Fitting a minibinder to the helical face of UreF

The chemical problem at this site was to cover a greasy surface while accommodating the polar groups around it. The target, the urease accessory protein UreF from Staphylococcus aureus, presented helices rich in methionine, leucine and aromatic residues, bordered by charged side chains and tyrosine hydroxyls.

Target sequence: ETYMQRNVIHDEQTFIAWLKMFLTEQLTYSDGLAMRLVYDALENNDAQKVLKIDKLLFVQNLPKETRVGAKQMGTRMVKLALELYDSEWITWYHQQMKEKHAKLNPAICFTMLGHHLGVDIETIIDYYLYQNVS

Starting binder: MSKEDYTIIFMLAFLQDIAKYKKENGDNGKLSQEEIEEIRDKVHKKYPRLAEDDDDDDDDDDDDDDDDDDD

The predicted pose of the binder on its target:
């Protein structure tokens, strides 16, 4: 439990570096972790947490071209999903992009659609990773 | 329809058919890989090719405009 704390943290610079790595690994370790956090936020109707996860996914995508590509795909997926489905969460997410509160990420949009369709989070993650991210 | 659009539509339709299958079987459980493949094949038949959507587009469109200021 505290093994990494004992071996790594002896000054402020090392602590800050460890904290960044820990947070990055927790959120970017896999899109699956982010999708689980989003799904839980949807279940609890916690829109602010969705926006926080959207921002963290955006700032953790490096290099810049990967960040732009994810935003472009997320935007396209949201628009296509709204042409095919009537989801209140995805409608809200699109509006948040228009208001500059969200960048739109394809994993978040896919999670919102799966949630709308009543699919369990493990299935949503499996198919997202199987079909698109590899 | 672009390759990207087709891929997205396929993903969304696949998710919908998975949801329908789970509802019809009354189970929140896991689909076997064989069931998944069967559903994927059915979705492929709904959205058959544009499989020849290759990038034979001319590249005369100036693609070096900076478009990073739309946000």

The 71-residue binder laid its first helix across this surface, with a second helix near the target's Tyr127 and Tyr130 and an aspartate-rich tail beyond. A script chose the mutations, and each candidate was made from the running best and compared with it. All structures and binding outcomes here were computed, and none was measured.

1. Binding under E4F, L12W and A19G was predicted to be impaired. All lay in the binder's first helix, where Glu4 had grazed the target's Met73, Leu12 had nestled among Leu80, Ala81 and Leu113, and Ala19 had rested against Leu117. The mutant could not be placed reliably. Tryptophan may have been too large, or glycine may have loosened the helix.

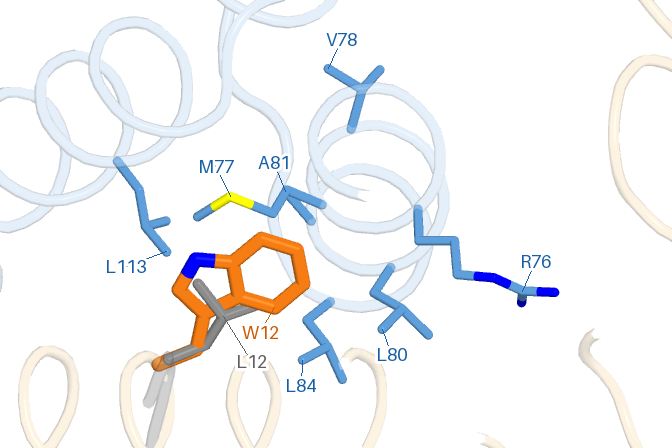
L12W near the target's Met77, Leu80, Ala81 and Leu113, with the old side chain gray, the new one orange and target residues blue. Dashes in these pictures mark polar contacts in a single prediction; a bond that most other predictions lack is treated as absent in the text.

2. My read on I18N with E37M was a probable loss in predicted affinity. The binder's Ile18 had leaned on the target's Tyr127, while Glu37, in the second helix, had only brushed Tyr130. No dependable complex emerged. Asparagine is polar and a poor helix former, which offered a possible explanation.

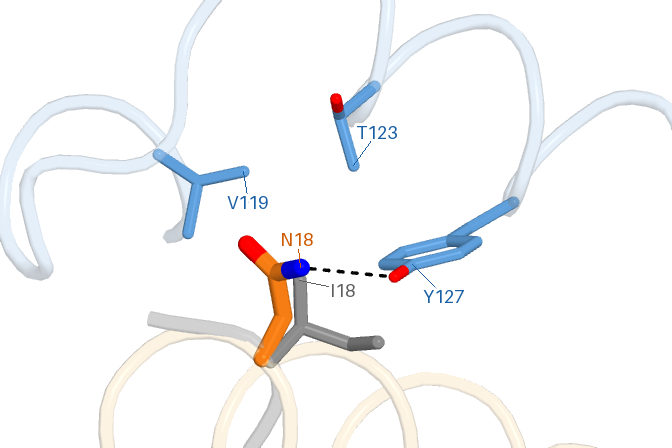
I18N with the target's Val119, Thr123 and Tyr127.

3. The bottom line on M11R with N28T was improved predicted binding. The binder's Met11 had lain against the target's Met77, Phe110, Tyr128 and Asn132. Arginine gave up Met77 and Phe110, but lay along Tyr128 and Gln131 and hydrogen-bonded to Asn132 and the Tyr128 backbone. A long stem with a polar tip plausibly suited this edge of the hydrophobic patch. In the binder's loop, Thr28 lost asparagine's faint contact with the target's Asp120, so I suspected the arginine mattered more. Both mutations were carried forward.

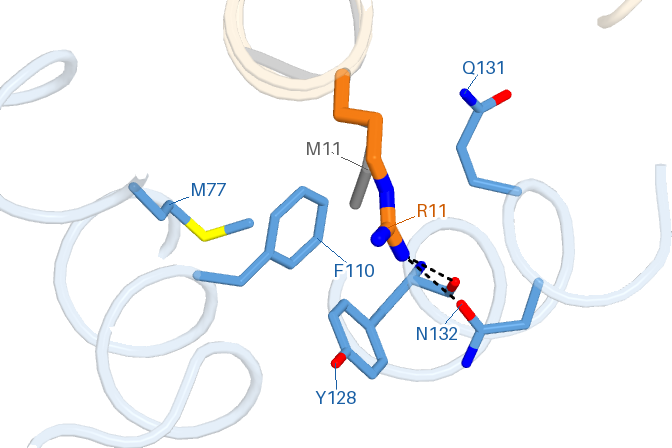
M11R with the target's Met77, Phe110, Tyr128, Gln131 and Asn132.

4. The combination of I18A, D63A and D67A was predicted to be affinity-reducing. Shortening the binder's Ile18 traded the target's Tyr127 for a glancing touch on Val119. In the tail, Asp63 had only skimmed the target's Arg76, and neither new alanine held a contact. The binder shifted: its Glu4 gained Met73 and its Arg11 gained Met77 and Phe110, but its Asp5, Ile8 and Ile9 all left Leu80. Uncovering that target leucine may have been the cost.

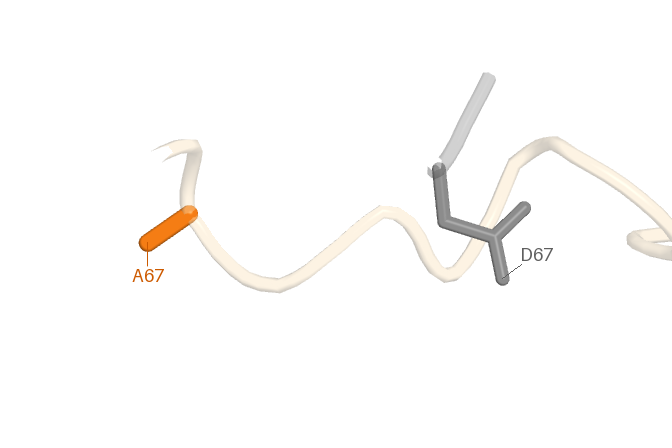
D67A, with the old binder laid onto the new pose and no target residue close enough to be drawn.

5. According to the structural model, F14H, D66A and D69S together decreased binding sharply. The binder's Phe14 had met the target's Tyr127; in the tail, Asp69 had touched the target's Met97 and Asp66 had no stable partner. The mutant's position was too uncertain to read, so the contacts could not say which change was responsible.

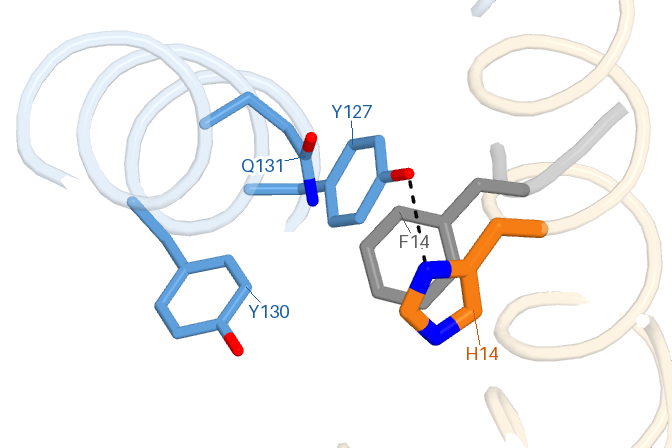
F14H with the target's Tyr127, Tyr130 and Gln131.

6. Binding under I18L, K23E and D69E was predicted to be severely impaired, and no trustworthy arrangement was found. Leucine reshaped the binder side chain facing the target's Tyr127, and Glu69 lengthened the one that had touched Met97. The binder's Lys23 had donated a hydrogen bond to the backbone of the target's Leu117. Glutamate cannot ordinarily do that, which made the charge reversal a reasonable suspect.

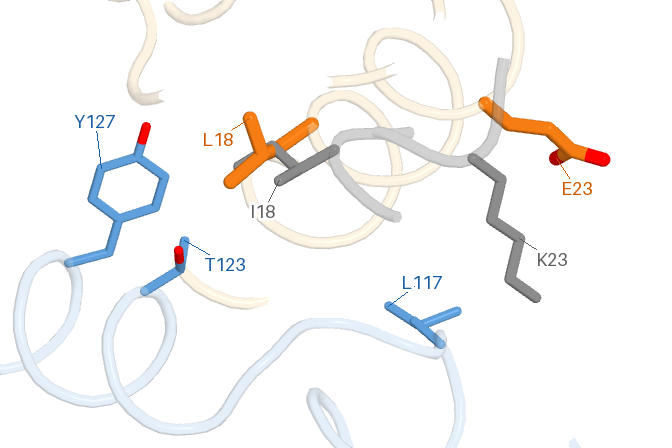
I18L and K23E with the target's Leu117, Thr123 and Tyr127.

7. I read L12F, F14H and I18A as a probable gain in modelled affinity. The binder's Phe12 kept leucine's contacts with the target's Met77, Ala81, Tyr85 and Leu113 and added Leu80 and Phe110, suggesting that a phenyl ring filled the hollow better. His14 stayed against Tyr127, and Ala18 met Val119 instead of that tyrosine. As the binder shifted, its Leu15 exchanged Val119 for Ile124, its Lys22 exchanged Thr123 for Val119, and its Lys30 reached Glu122. F14H and I18A had each appeared in a losing candidate, so their effects may have depended on their companions. All three mutations were carried forward.

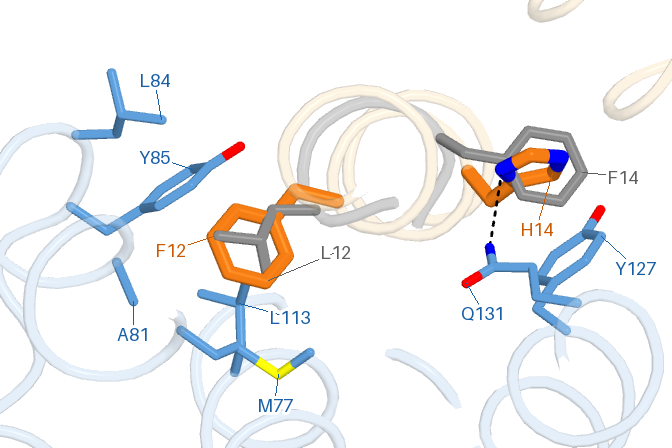
L12F and F14H with the target's Met77, Ala81, Tyr85, Leu113 and Tyr127.

8. The bottom line on E4L, L15K and L31S was much poorer predicted binding. The binder's Glu4 had lain against the target's Met73 and Arg76, and its loop residue Leu31 had skimmed Asp120 and Thr123. Leu15 had sat among the target's Phe110, Leu113, Gly114 and Ile124. The model gave no convincing complex, and burying a lysine charge in that nonpolar pocket seemed the likeliest cause.

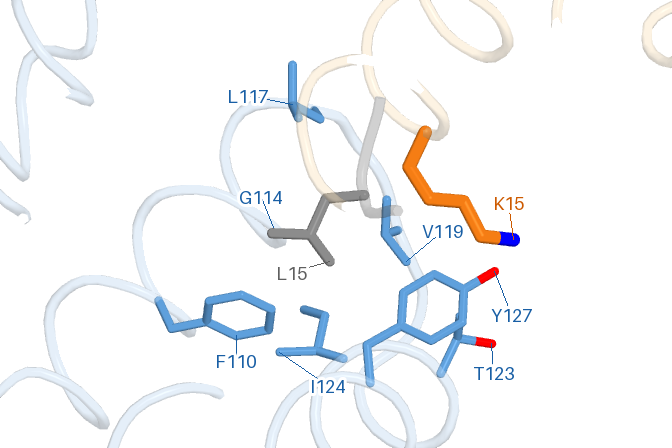
L15K with the target's Phe110, Gly114, Leu117, Val119 and Ile124.

9. The set I9K, K30P and R40A was computed to be affinity-enhancing. The binder's Ile9 had only grazed the target's Leu84, whereas lysine lay across Leu80 and Leu84, presumably using its hydrocarbon stem. Pro30 kept the contact with the target's Glu122, and Ala40 the one with Tyr130. The binder's Leu31 now settled against Thr123 with a backbone hydrogen bond, although its Ala18 lost Val119. Proline may have steadied the loop, but no mutation was tested alone. This candidate became the running best.

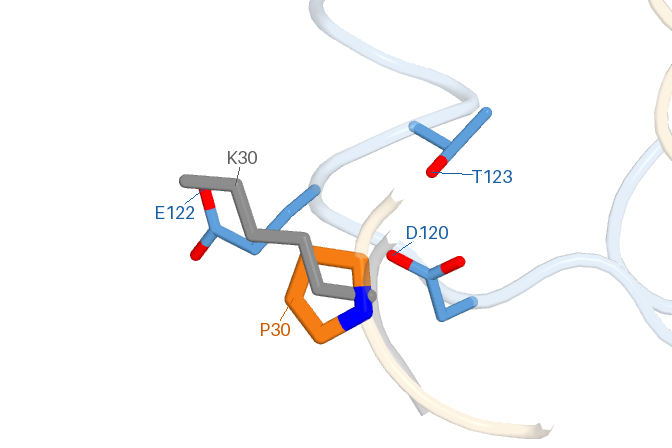
K30P with the target's Asp120, Glu122 and Thr123.

10. According to the model, A19V, H44N and D60K greatly decreased binding. The binder's Val19 still met the target's Leu117, Asn44 made a hydrogen bond to Tyr130 that histidine had not, and position 60 stayed unengaged. However, the binder moved. Its Glu4 gained Met73 and its Phe10 gained Tyr130 and Asn132, while Lys9 lost Leu80, Lys22 lost Val119, and Arg11 lost its hydrogen bond to Gln131. The branched valine may have pried the helix out of place.

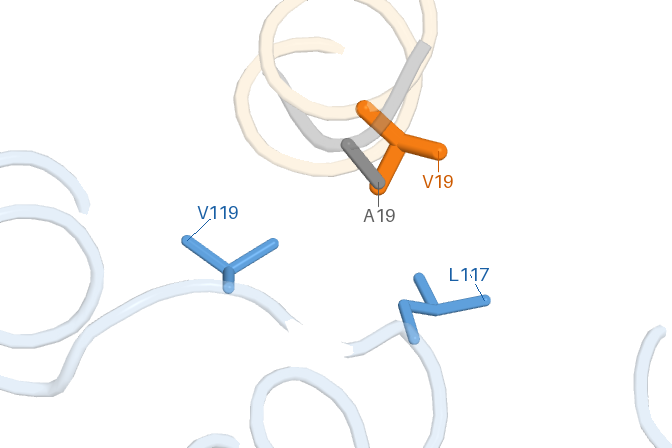
A19V with the target's Leu117 and Val119.

11. Binding under A19V, Q33M and D59E was expected to be badly impaired. This time the binder could not be positioned with any assurance. Neither its Gln33 nor its Asp59 had held a target contact, whereas Ala19 had sat against the target's Leu117. A second large loss with valine strengthened the inference that there was little room there.

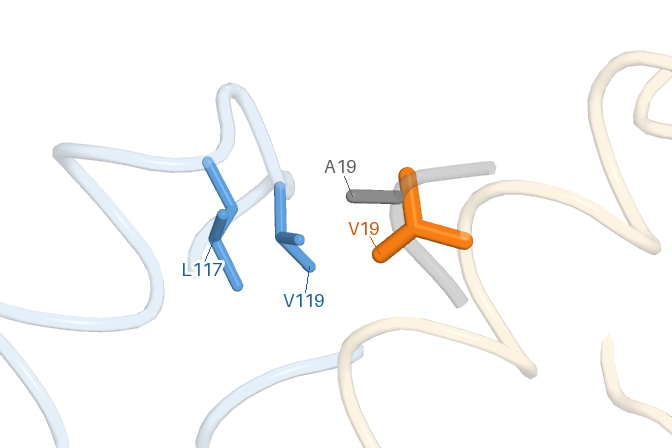
A19V beside the target's Leu117 and Val119.

12. My read on I8V with R11M was a probable loss in computed affinity. The binder's shorter Val8 kept the target's Met77 and Leu80 but no longer reached Met73 or Arg76. Met11 recovered Met77 and Phe110 at the price of the hydrogen bonds to Gln131 and the Tyr128 backbone, and the binder's Phe10 picked up Gln131. The added nonpolar contact apparently did not repay the combined losses.

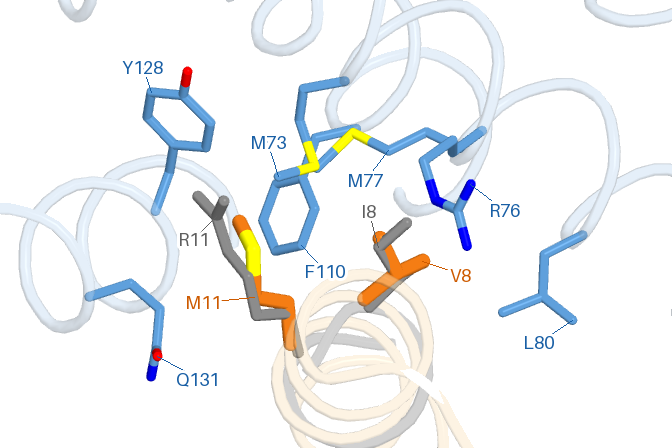
R11M and I8V with the target's Met73, Arg76, Met77, Phe110, Tyr128 and Gln131.

13. The bottom line on Q16W, A19L and A40I was far poorer predicted binding, with no reliable placement of the binder. Its Gln16 had lain against the target's Tyr85 and hydrogen-bonded to it, while Ala19 and Ala40 had met Leu117 and Tyr130. Every replacement was bulkier, so crowding was plausible, and the leucine echoed the results with valine at position 19.

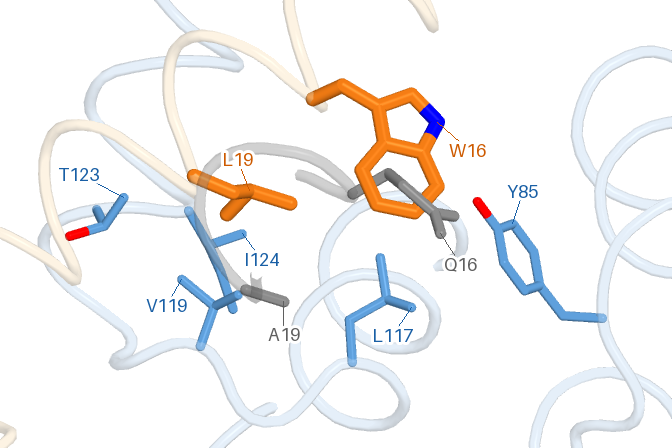
Q16W and A19L with the target's Tyr85, Leu117 and Val119.

14. Together, S2I, R11Q and T28K were modelled as affinity-reducing. The binder's Ile2 gained only a brush with the target's Arg76, Lys28 lost threonine's slight touch on Asp120, and Phe12 picked up Tyr85. Gln11 stayed against the target's Gln131 but lost Tyr128 and arginine's hydrogen bonds. Polarity alone seemed insufficient there without arginine's reach.

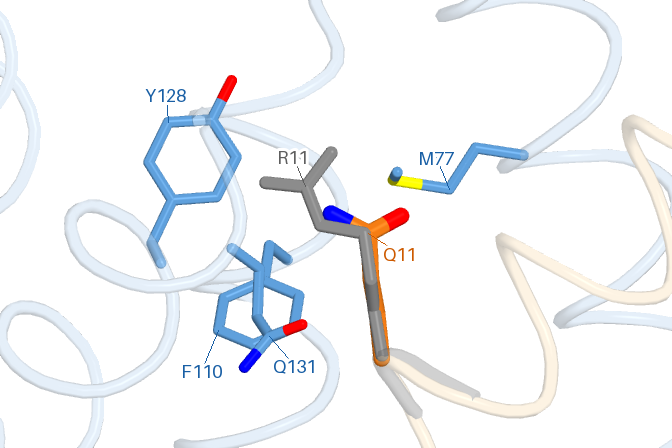
R11Q with the target's Met77, Phe110, Tyr128 and Gln131.

15. According to the structural model, Q16E with E37I decreased binding. The binder's Glu16 kept both the contact and the hydrogen bond with the target's Tyr85, Phe12 also gained that tyrosine, and Ile37 lost glutamate's marginal touch on Tyr130. These contacts did not explain the result, though a charge beside a hydrophobic patch can be costly to desolvate.

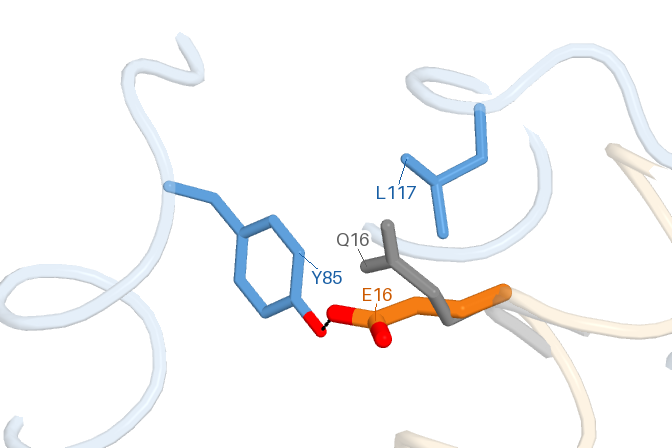
Q16E with the target's Tyr85 and Leu117.

16. Binding under E37I, D60K and D65L was predicted to be essentially preserved. The binder's Ile37 again lost the faint contact with the target's Tyr130, and the tail positions had no lasting partner before or after. The apparent tolerance of E37I pointed to Q16E as the likelier liability in the previous candidate. The running best stayed unchanged.

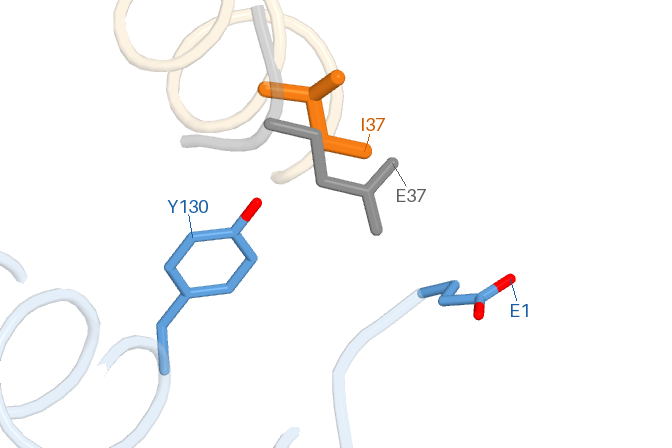
E37I with the target's Glu1 and Tyr130.

The overall best was candidate 9, which carried I9K, M11R, L12F, F14H, I18A, N28T, K30P and R40A. Its interface was modelled with confidence, and it was predicted to bind far better than the starting design.

Final binder: MSKEDYTIKFRFAHLQDAAKYKKENGDTGPLSQEEIEEIADKVHKKYPRLAEDDDDDDDDDDDDDDDDDDD

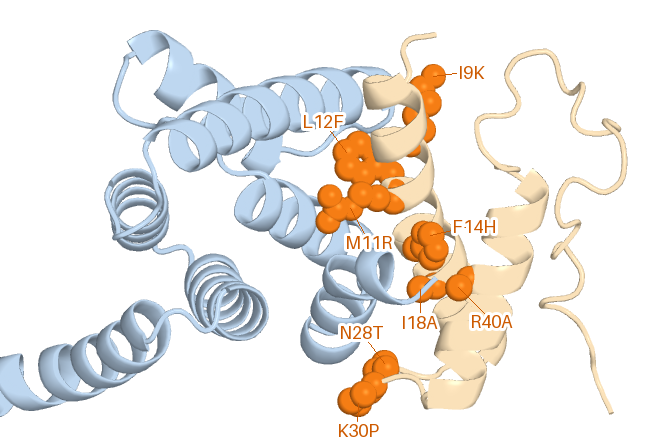
The whole final complex, with the target pale blue, the binder pale orange and side chains that differ from the start shown as orange spheres.

For this target, the predictions favored a nonpolar stripe along the binder's first helix: Ile8 over the target's Met73, Met77 and Leu80, Phe12 in the hollow by Ala81 and Leu113, Leu15 against Phe110 and Ile124, and a small Ala19 against Leu117. At the margins, they favored Arg11 reaching the target's Tyr128 backbone and Gln131, a neutral Gln16 bonding to Tyr85, and the stem of Lys9 across Leu80 and Leu84. The binder's Asp5 and Lys22 formed salt bridges with the target's Arg76 and Asp120. Its Pro30 and Leu31 met Glu122 and Thr123, while His14, Ile36 and Ile39 gathered around Tyr127 and Ala40 met Tyr130. The acidic tail made no steady contact in the final model.

Because mutations always came in groups, these preferences remained inferences. The predictions argued most consistently against enlarging the binder's Ala19 or replacing its Arg11, and more tentatively against charge at positions 15 and 16, tryptophan at 12, a shorter side chain at 8, or an acid at 23.